Designing a minibinder against a helix-turn-helix protein from Parvibaculaceae

The target was a helix-turn-helix domain-containing protein from Parvibaculaceae, possibly one domain of the full protein. Its site ran from an N-terminal strand across several helices and adjoining loops. A 65-residue minibinder met it mainly through a strand and a long helix. All structures and binding outcomes here were computed, and none was tested experimentally.

Target sequence: MTKTLEAYRKKALRDPAVKAEYERLGPEFRIARAIIDARKTARLTQADLATRMGTTQSAIARMESGRQMPSTKTLMKVAEATGTELLVGFG

Starting binder: QAEAELEEAGDTIKIKVKMKVGGKEYSAYESIKAKKIDKLTKKQAVEVLKSGHYAYLQILAKINQ

The two are predicted to dock like this:
Amino acid sequence: MTKTLEAYRKKALRDPAVKAEYERLGPEFRIARAIIDARKTARLTQADLATRMGTTQSAIARMESGRQMPSTKTLMKVAEATGTELLVGFG
Amino acid sequence: QAEAELEEAGDTIKIKVKMKVGGKEYSAYESIKAKKIDKLTKKQAVEVLKSGHYAYLQILAKINQ
Repeated sequence: MTKTLEAYRKKALRDPAVKAEYERLGPEFRIARAIIDARKTARLTQADLATRMGTTQSAIARMESGRQMPSTKTLMKVAEATGTELLVGFG
Repeated sequence: QAEAELEEAGDTIKIKVKMKVGGKEYSAYESIKAKKIDKLTKKQAVEVLKSGHYAYLQILAKINQ
């Protein structure tokens, strides 16, 4: 059986417990997306970024995976290595 | 333009994401251990939704390297 993820998501998020748990993990995904975007805007490969940060390509891949939350110091290093500014907001 | 699907494949459910950028198609997938999409527990439902994001991030990381 095949179903669209969008249709499944709409149905699943009607359950408040599922919605609450799903939304709790949003920041990890947004940060991973932001790191990818910063690297690509700077026209760097993962290996290029790793070299600039003094780390490994696998460490960059983990930060971009959405499966971990990098430290604030690490995020500042990403900003420096990509020539971008780290901006933080609370909404 | 991203498309994402769930597919029952034996004892796993595969979450597949595809995206076309600049005429090139990128794809990635994640799997969870479950047989039926309409019999997922709440924990499994959350994992399916997260897996969509994981697969999407894999594609974004690949685009133009």

Every swap was made in the binder, and each variant was compared with the parent sequence, the best design up to that point.

1. E8K/Y54R/I63L had a strongly negative predicted effect. Binder E8 had hydrogen-bonded to the backbone of target M1, which lysine hardly reached. In the helix, Y54 had rested against target F29, G66 and R67, whereas arginine kept only R67 and brought like charges together. L63 lost a backbone hydrogen bond to target K40. Any of these changes could have contributed.

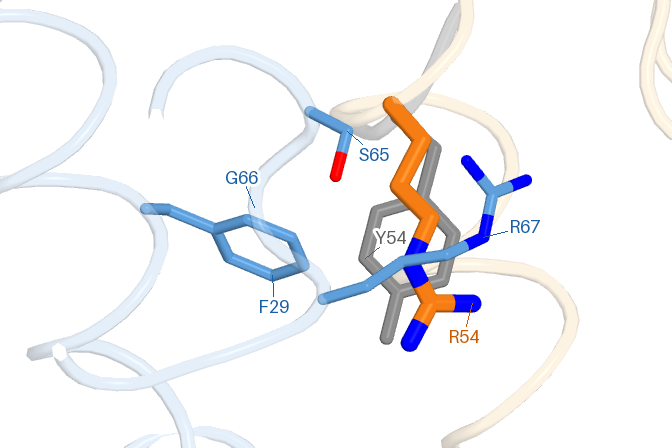
Y54R near target F29, S65, G66 and R67, with the old side chain gray, the new one orange and target residues blue. Only one of the repeated predictions is pictured each time, with dashes for its possible hydrogen bonds; the discussion ignores those that don't recur across predictions.

2. E7H left predicted binding essentially unchanged. This strand glutamate had only grazed target M1 and T2. Histidine settled against T2, but the added contact apparently counted for little.

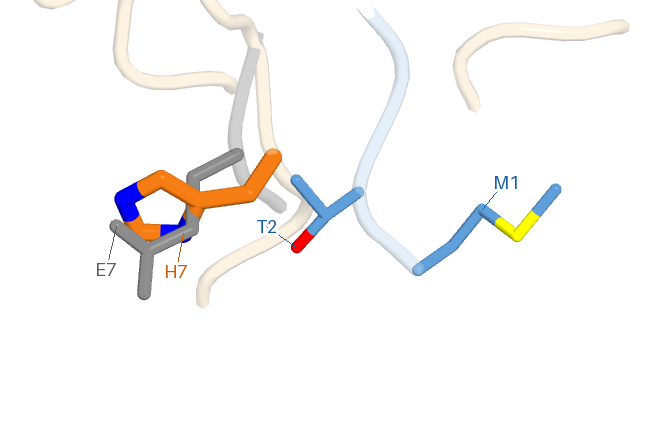
E7H beside target M1 and T2.

3. K42Y was inferior by the score. At the start of the binder helix, lysine had touched target V18 and formed a salt bridge with target D15. Tyrosine gave up the bridge and lay against target A17 and V18. Binder D38 gained a salt bridge with target K3, but binder A45 lost target Y8, suggesting that the bulky ring disturbed nearby packing.

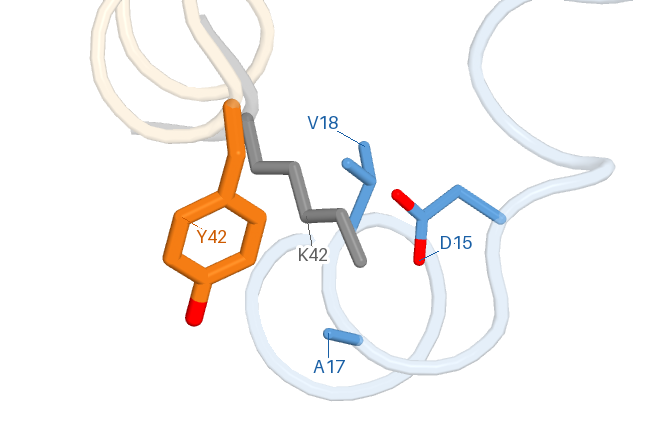
K42Y near target D15, A17 and V18.

4. L49Q/L60W/Q65Y was predicted to diminish binding sharply. Binder L49 had nestled among target Y8, R9, L13 and Y22, L60 had lain against target R33 and I36, and Q65 had merely brushed target T45. The variant could not be placed reliably on the target. A polar amide in a largely hydrophobic pocket was a plausible cause, though so was the bulk of tryptophan.

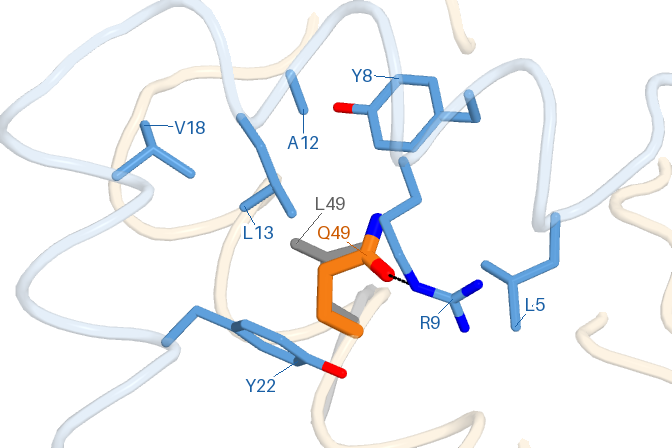
L49Q among target L5, Y8, R9, A12, L13, V18 and Y22.

5. K42P had a positive predicted effect and became the parent sequence. Proline made only glancing contact with target D15 and V18, so the lysine salt bridge was dispensable. The contacts did not explain the gain. Proline often suits the first turn of a helix, and it may have steadied this one without tyrosine's bulk.

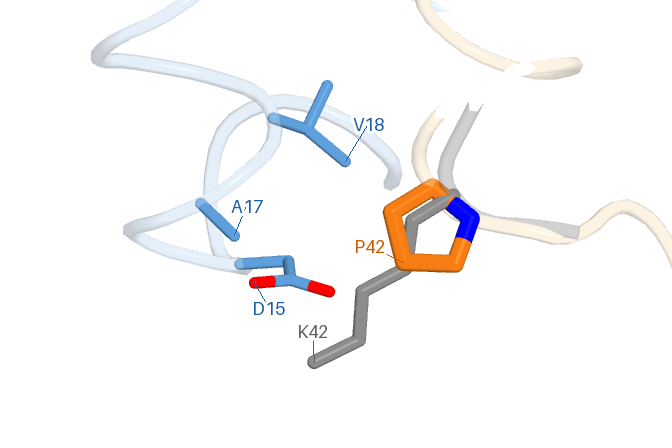
K42P near target D15, A17 and V18.

6. E7S/A45T/V46P proved far inferior by the score. Binder S7 touched target T2, T45 kept alanine's contacts while adding a hydrogen bond to target Y8, and P46 retained valine's contacts with target V18 and E21. Nothing in these contacts accounted for the drop. A proline deeper in the helix, or a β-branched threonine in alanine's space, may have strained the binder.

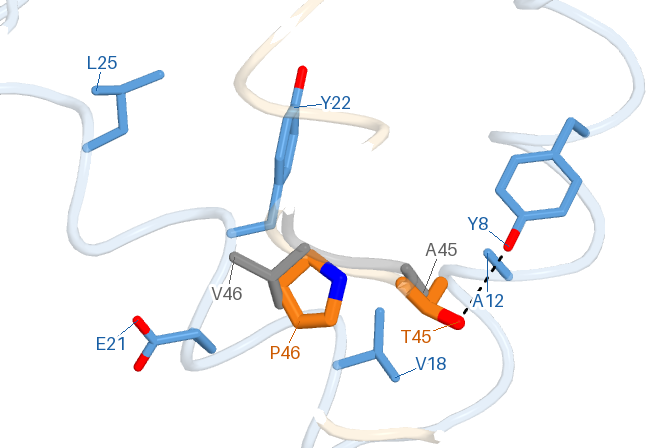
A45T/V46P facing target Y8, A12, V18, E21, Y22 and L25.

7. Y54F was predicted to diminish binding. Without its hydroxyl, the binder's ring still met target G66 and R67 but no longer reached F29. The tyrosine had shown no hydrogen bond to the target, so a subtle change in fit was a possible, though uncertain, explanation.

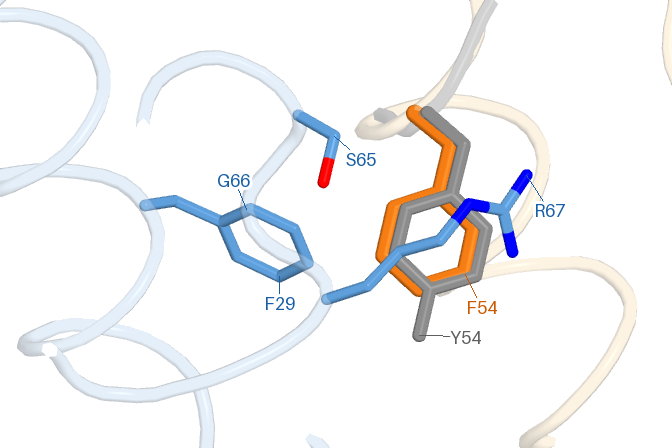
Y54F near target F29, S65, G66 and R67.

8. For L60K, the predicted effect was large and negative. Late in the binder helix, leucine had covered target R33 and I36 while its backbone hydrogen-bonded to target K40. Lysine kept only I36. A positive charge probably sat poorly between the target's arginine and lysine, where a nonpolar side chain had fitted.

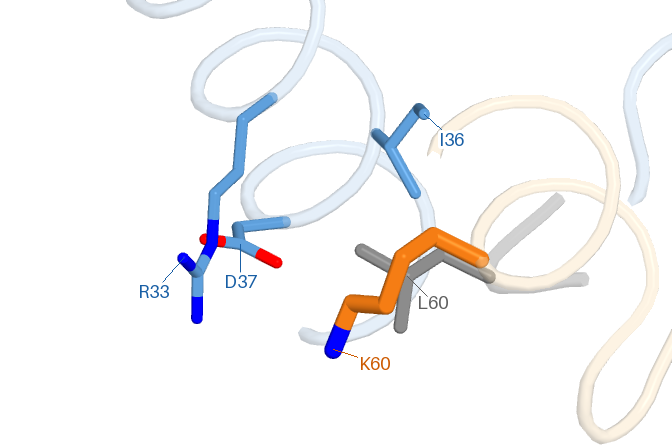
L60K near target R33, I36 and D37.

9. H53R was predicted to boost binding and joined K42P in the parent sequence. Midway along the binder helix, histidine had contacted target Y22 and F29 and hydrogen-bonded to Y22. Arginine preserved these interactions and also bonded to the backbone of Y22. Its longer reach and additional hydrogen-bond donors likely explained the advantage.

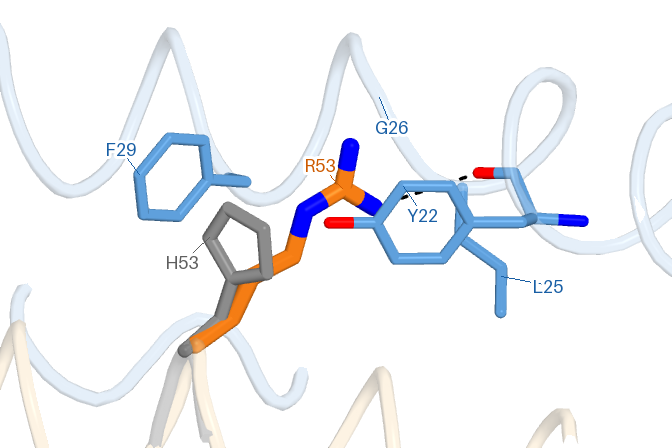
H53R among target Y22, L25, G26 and F29.

10. G52L came out markedly inferior by the score. The helix glycine had scarcely touched target L5, whereas leucine pressed against both L5 and Y8. The binder strand shifted register: A2 replaced A4 opposite target L5, and L6 lost its backbone pairing with target K3. Glycine had apparently left room that the original pairing required.

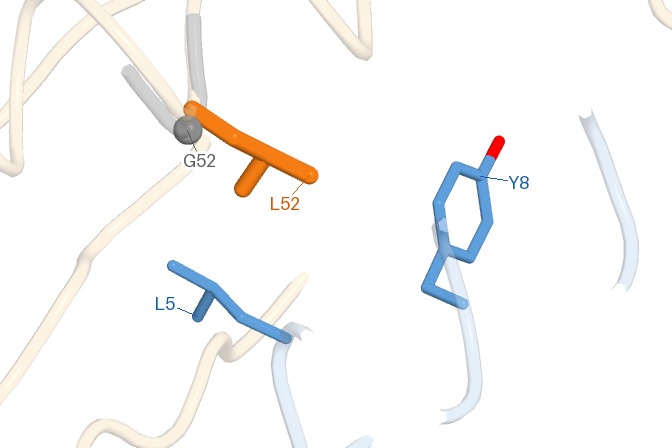
G52L beside target L5 and Y8.

11. The predicted effect of L40Q was negative. Like leucine, the glutamine in this binder loop touched target Y8, and it added a hydrogen bond to it. However, binder A45 lost target Y8 and binder L49 lost target L13. The polar contact seemed a poor exchange for a looser hydrophobic cluster.

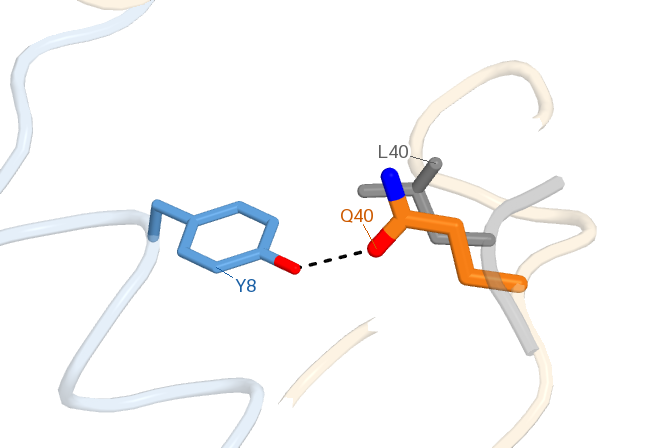
L40Q beside target Y8.

12. E7G/P42S/L57Q was inferior by the score. Binder G7 made no lasting target contact, and S42 hydrogen-bonded to target D15. In the helix, L57 had lain on target F29, A32 and R33, but glutamine turned toward target S65 and the backbone of E64. Binder R53 also lost its bond to the backbone of target Y22. The cost could not be assigned to one swap.

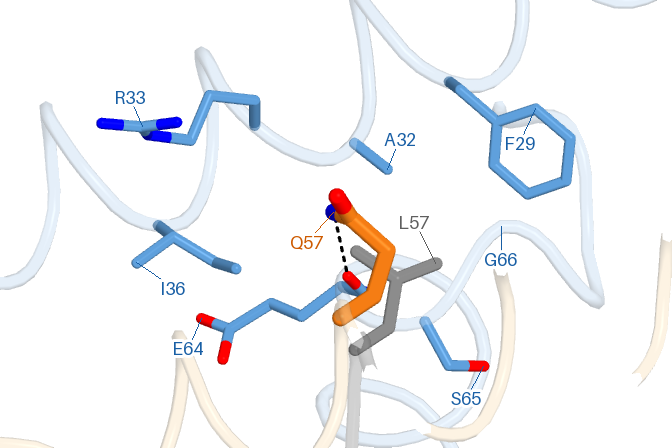
L57Q among target F29, A32, R33, I36, E64, S65 and G66.

13. L57E was predicted to diminish binding greatly. Glutamate formed a salt bridge with target R33 and touched target S65, but abandoned F29 and A32. Binder R53 lost its hydrogen bonds to target Y22, and binder Y54 replaced Y56 against target F29. Together with the glutamine variant, this suggested that position 57 needed nonpolar packing more than a polar partner.

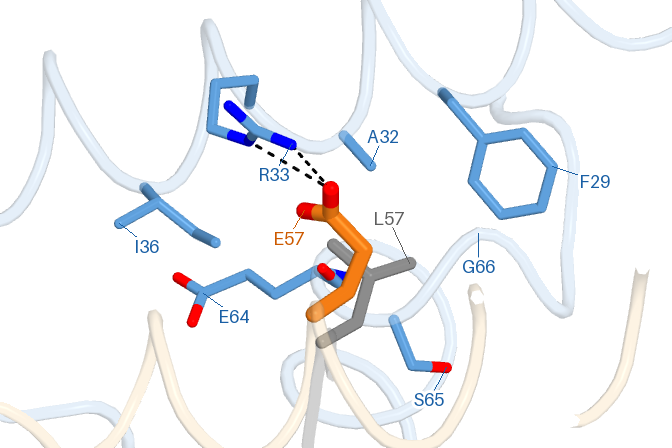
L57E among target F29, A32, R33, I36, E64, S65 and G66.

14. E5V/K50R/Y54I was superior by the score, and all three swaps entered the parent sequence. Binder V5, a residue well suited to strands, kept glutamate's contact with target T2. R50 retained lysine's contact with target L25 and added a salt bridge to target E28. I54 touched target R67 but released G66. The new bridge may have helped, although no swap was tested alone. Position 54 evidently could do without an aromatic ring in this combination.

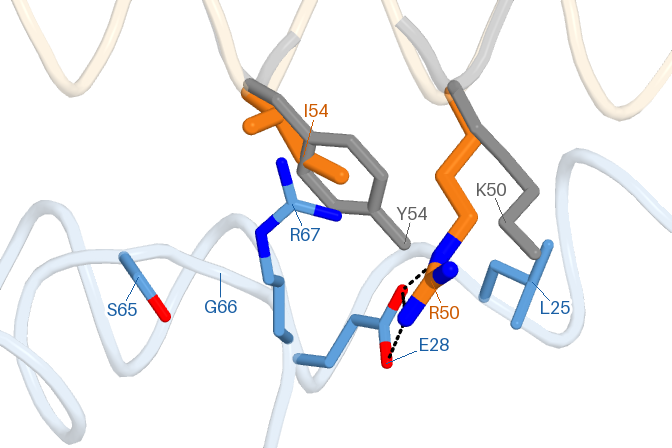
K50R/Y54I near target L25, E28, S65, G66 and R67.

15. Q65N had a neutral predicted effect. The binder's terminal glutamine had by then formed a hydrogen bond with target Q46, and the shorter asparagine bonded to the backbone of target L44 instead. One polar contact apparently replaced another, and Q65 stayed.

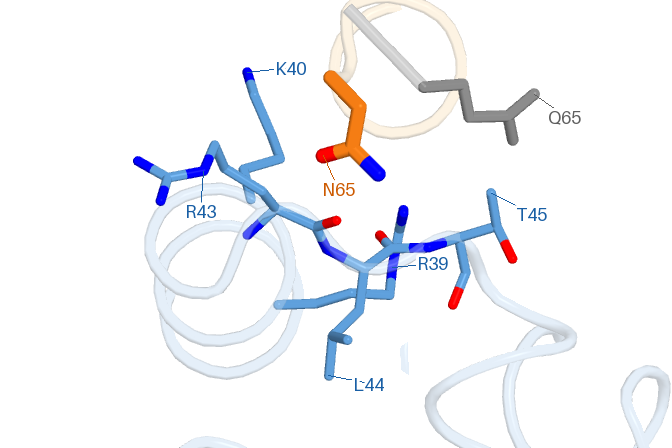
Q65N near target R39, K40, R43, L44 and T45, with the old binder laid onto the new pose.

16. I63V was about level by the score. Both residues in this binder loop hydrogen-bonded to target K40 through their backbone, an interaction unlikely to depend on one extra side-chain carbon. I63 was retained.

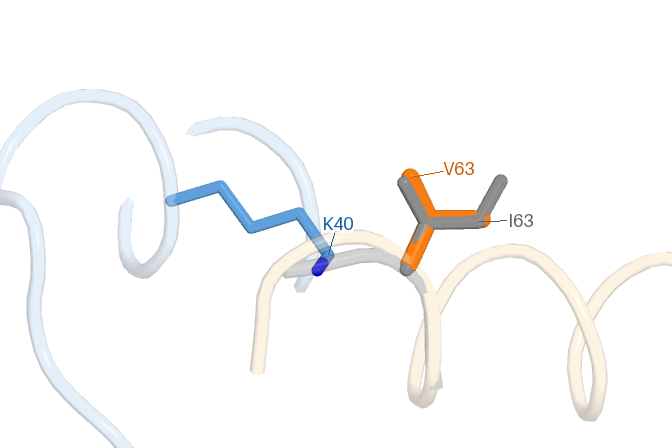
I63V beside target K40.

The best design was variant 14, carrying E5V/K42P/K50R/H53R/Y54I. It was far superior to the starting binder by the score, and its interface was predicted with confidence.

Final binder: QAEAVLEEAGDTIKIKVKMKVGGKEYSAYESIKAKKIDKLTPKQAVEVLRSGRIAYLQILAKINQ

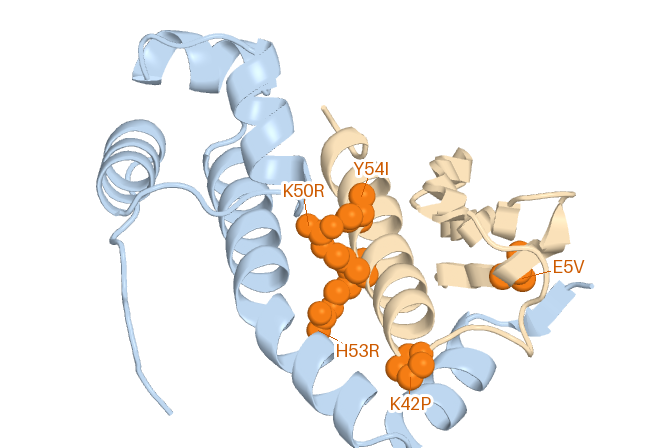
The final complex, with the target pale blue, the binder pale orange and side chains that differ from the start as orange spheres.

For this target, the predictions favored a binder strand paired through the backbones of A4, L6 and E8 with target L5, K3 and M1, with glycine at binder position 52 leaving room alongside. They favored nonpolar binder residues around target Y8, notably L40, A45 and L49. Farther along the helix, L57 and L60 covered target F29, A32, R33 and I36. Arginine suited binder position 53, where it reached the backbone of target Y22, and proline suited position 42 at the helix start. R50 opposite target E28 and I54 against target R67 were supported only jointly with V5, while positions 7, 63 and 65 tolerated the single swaps tried.

The predictions disfavored bulk at binder positions 42 and 52, and polar or charged replacements for the leucines at 40, 57 and 60. Proline deeper in the helix and arginine facing target R67 were suspect, though seen only in combinations. A new hydrogen bond or salt bridge tended to pay off only when the surrounding hydrophobic packing was largely preserved.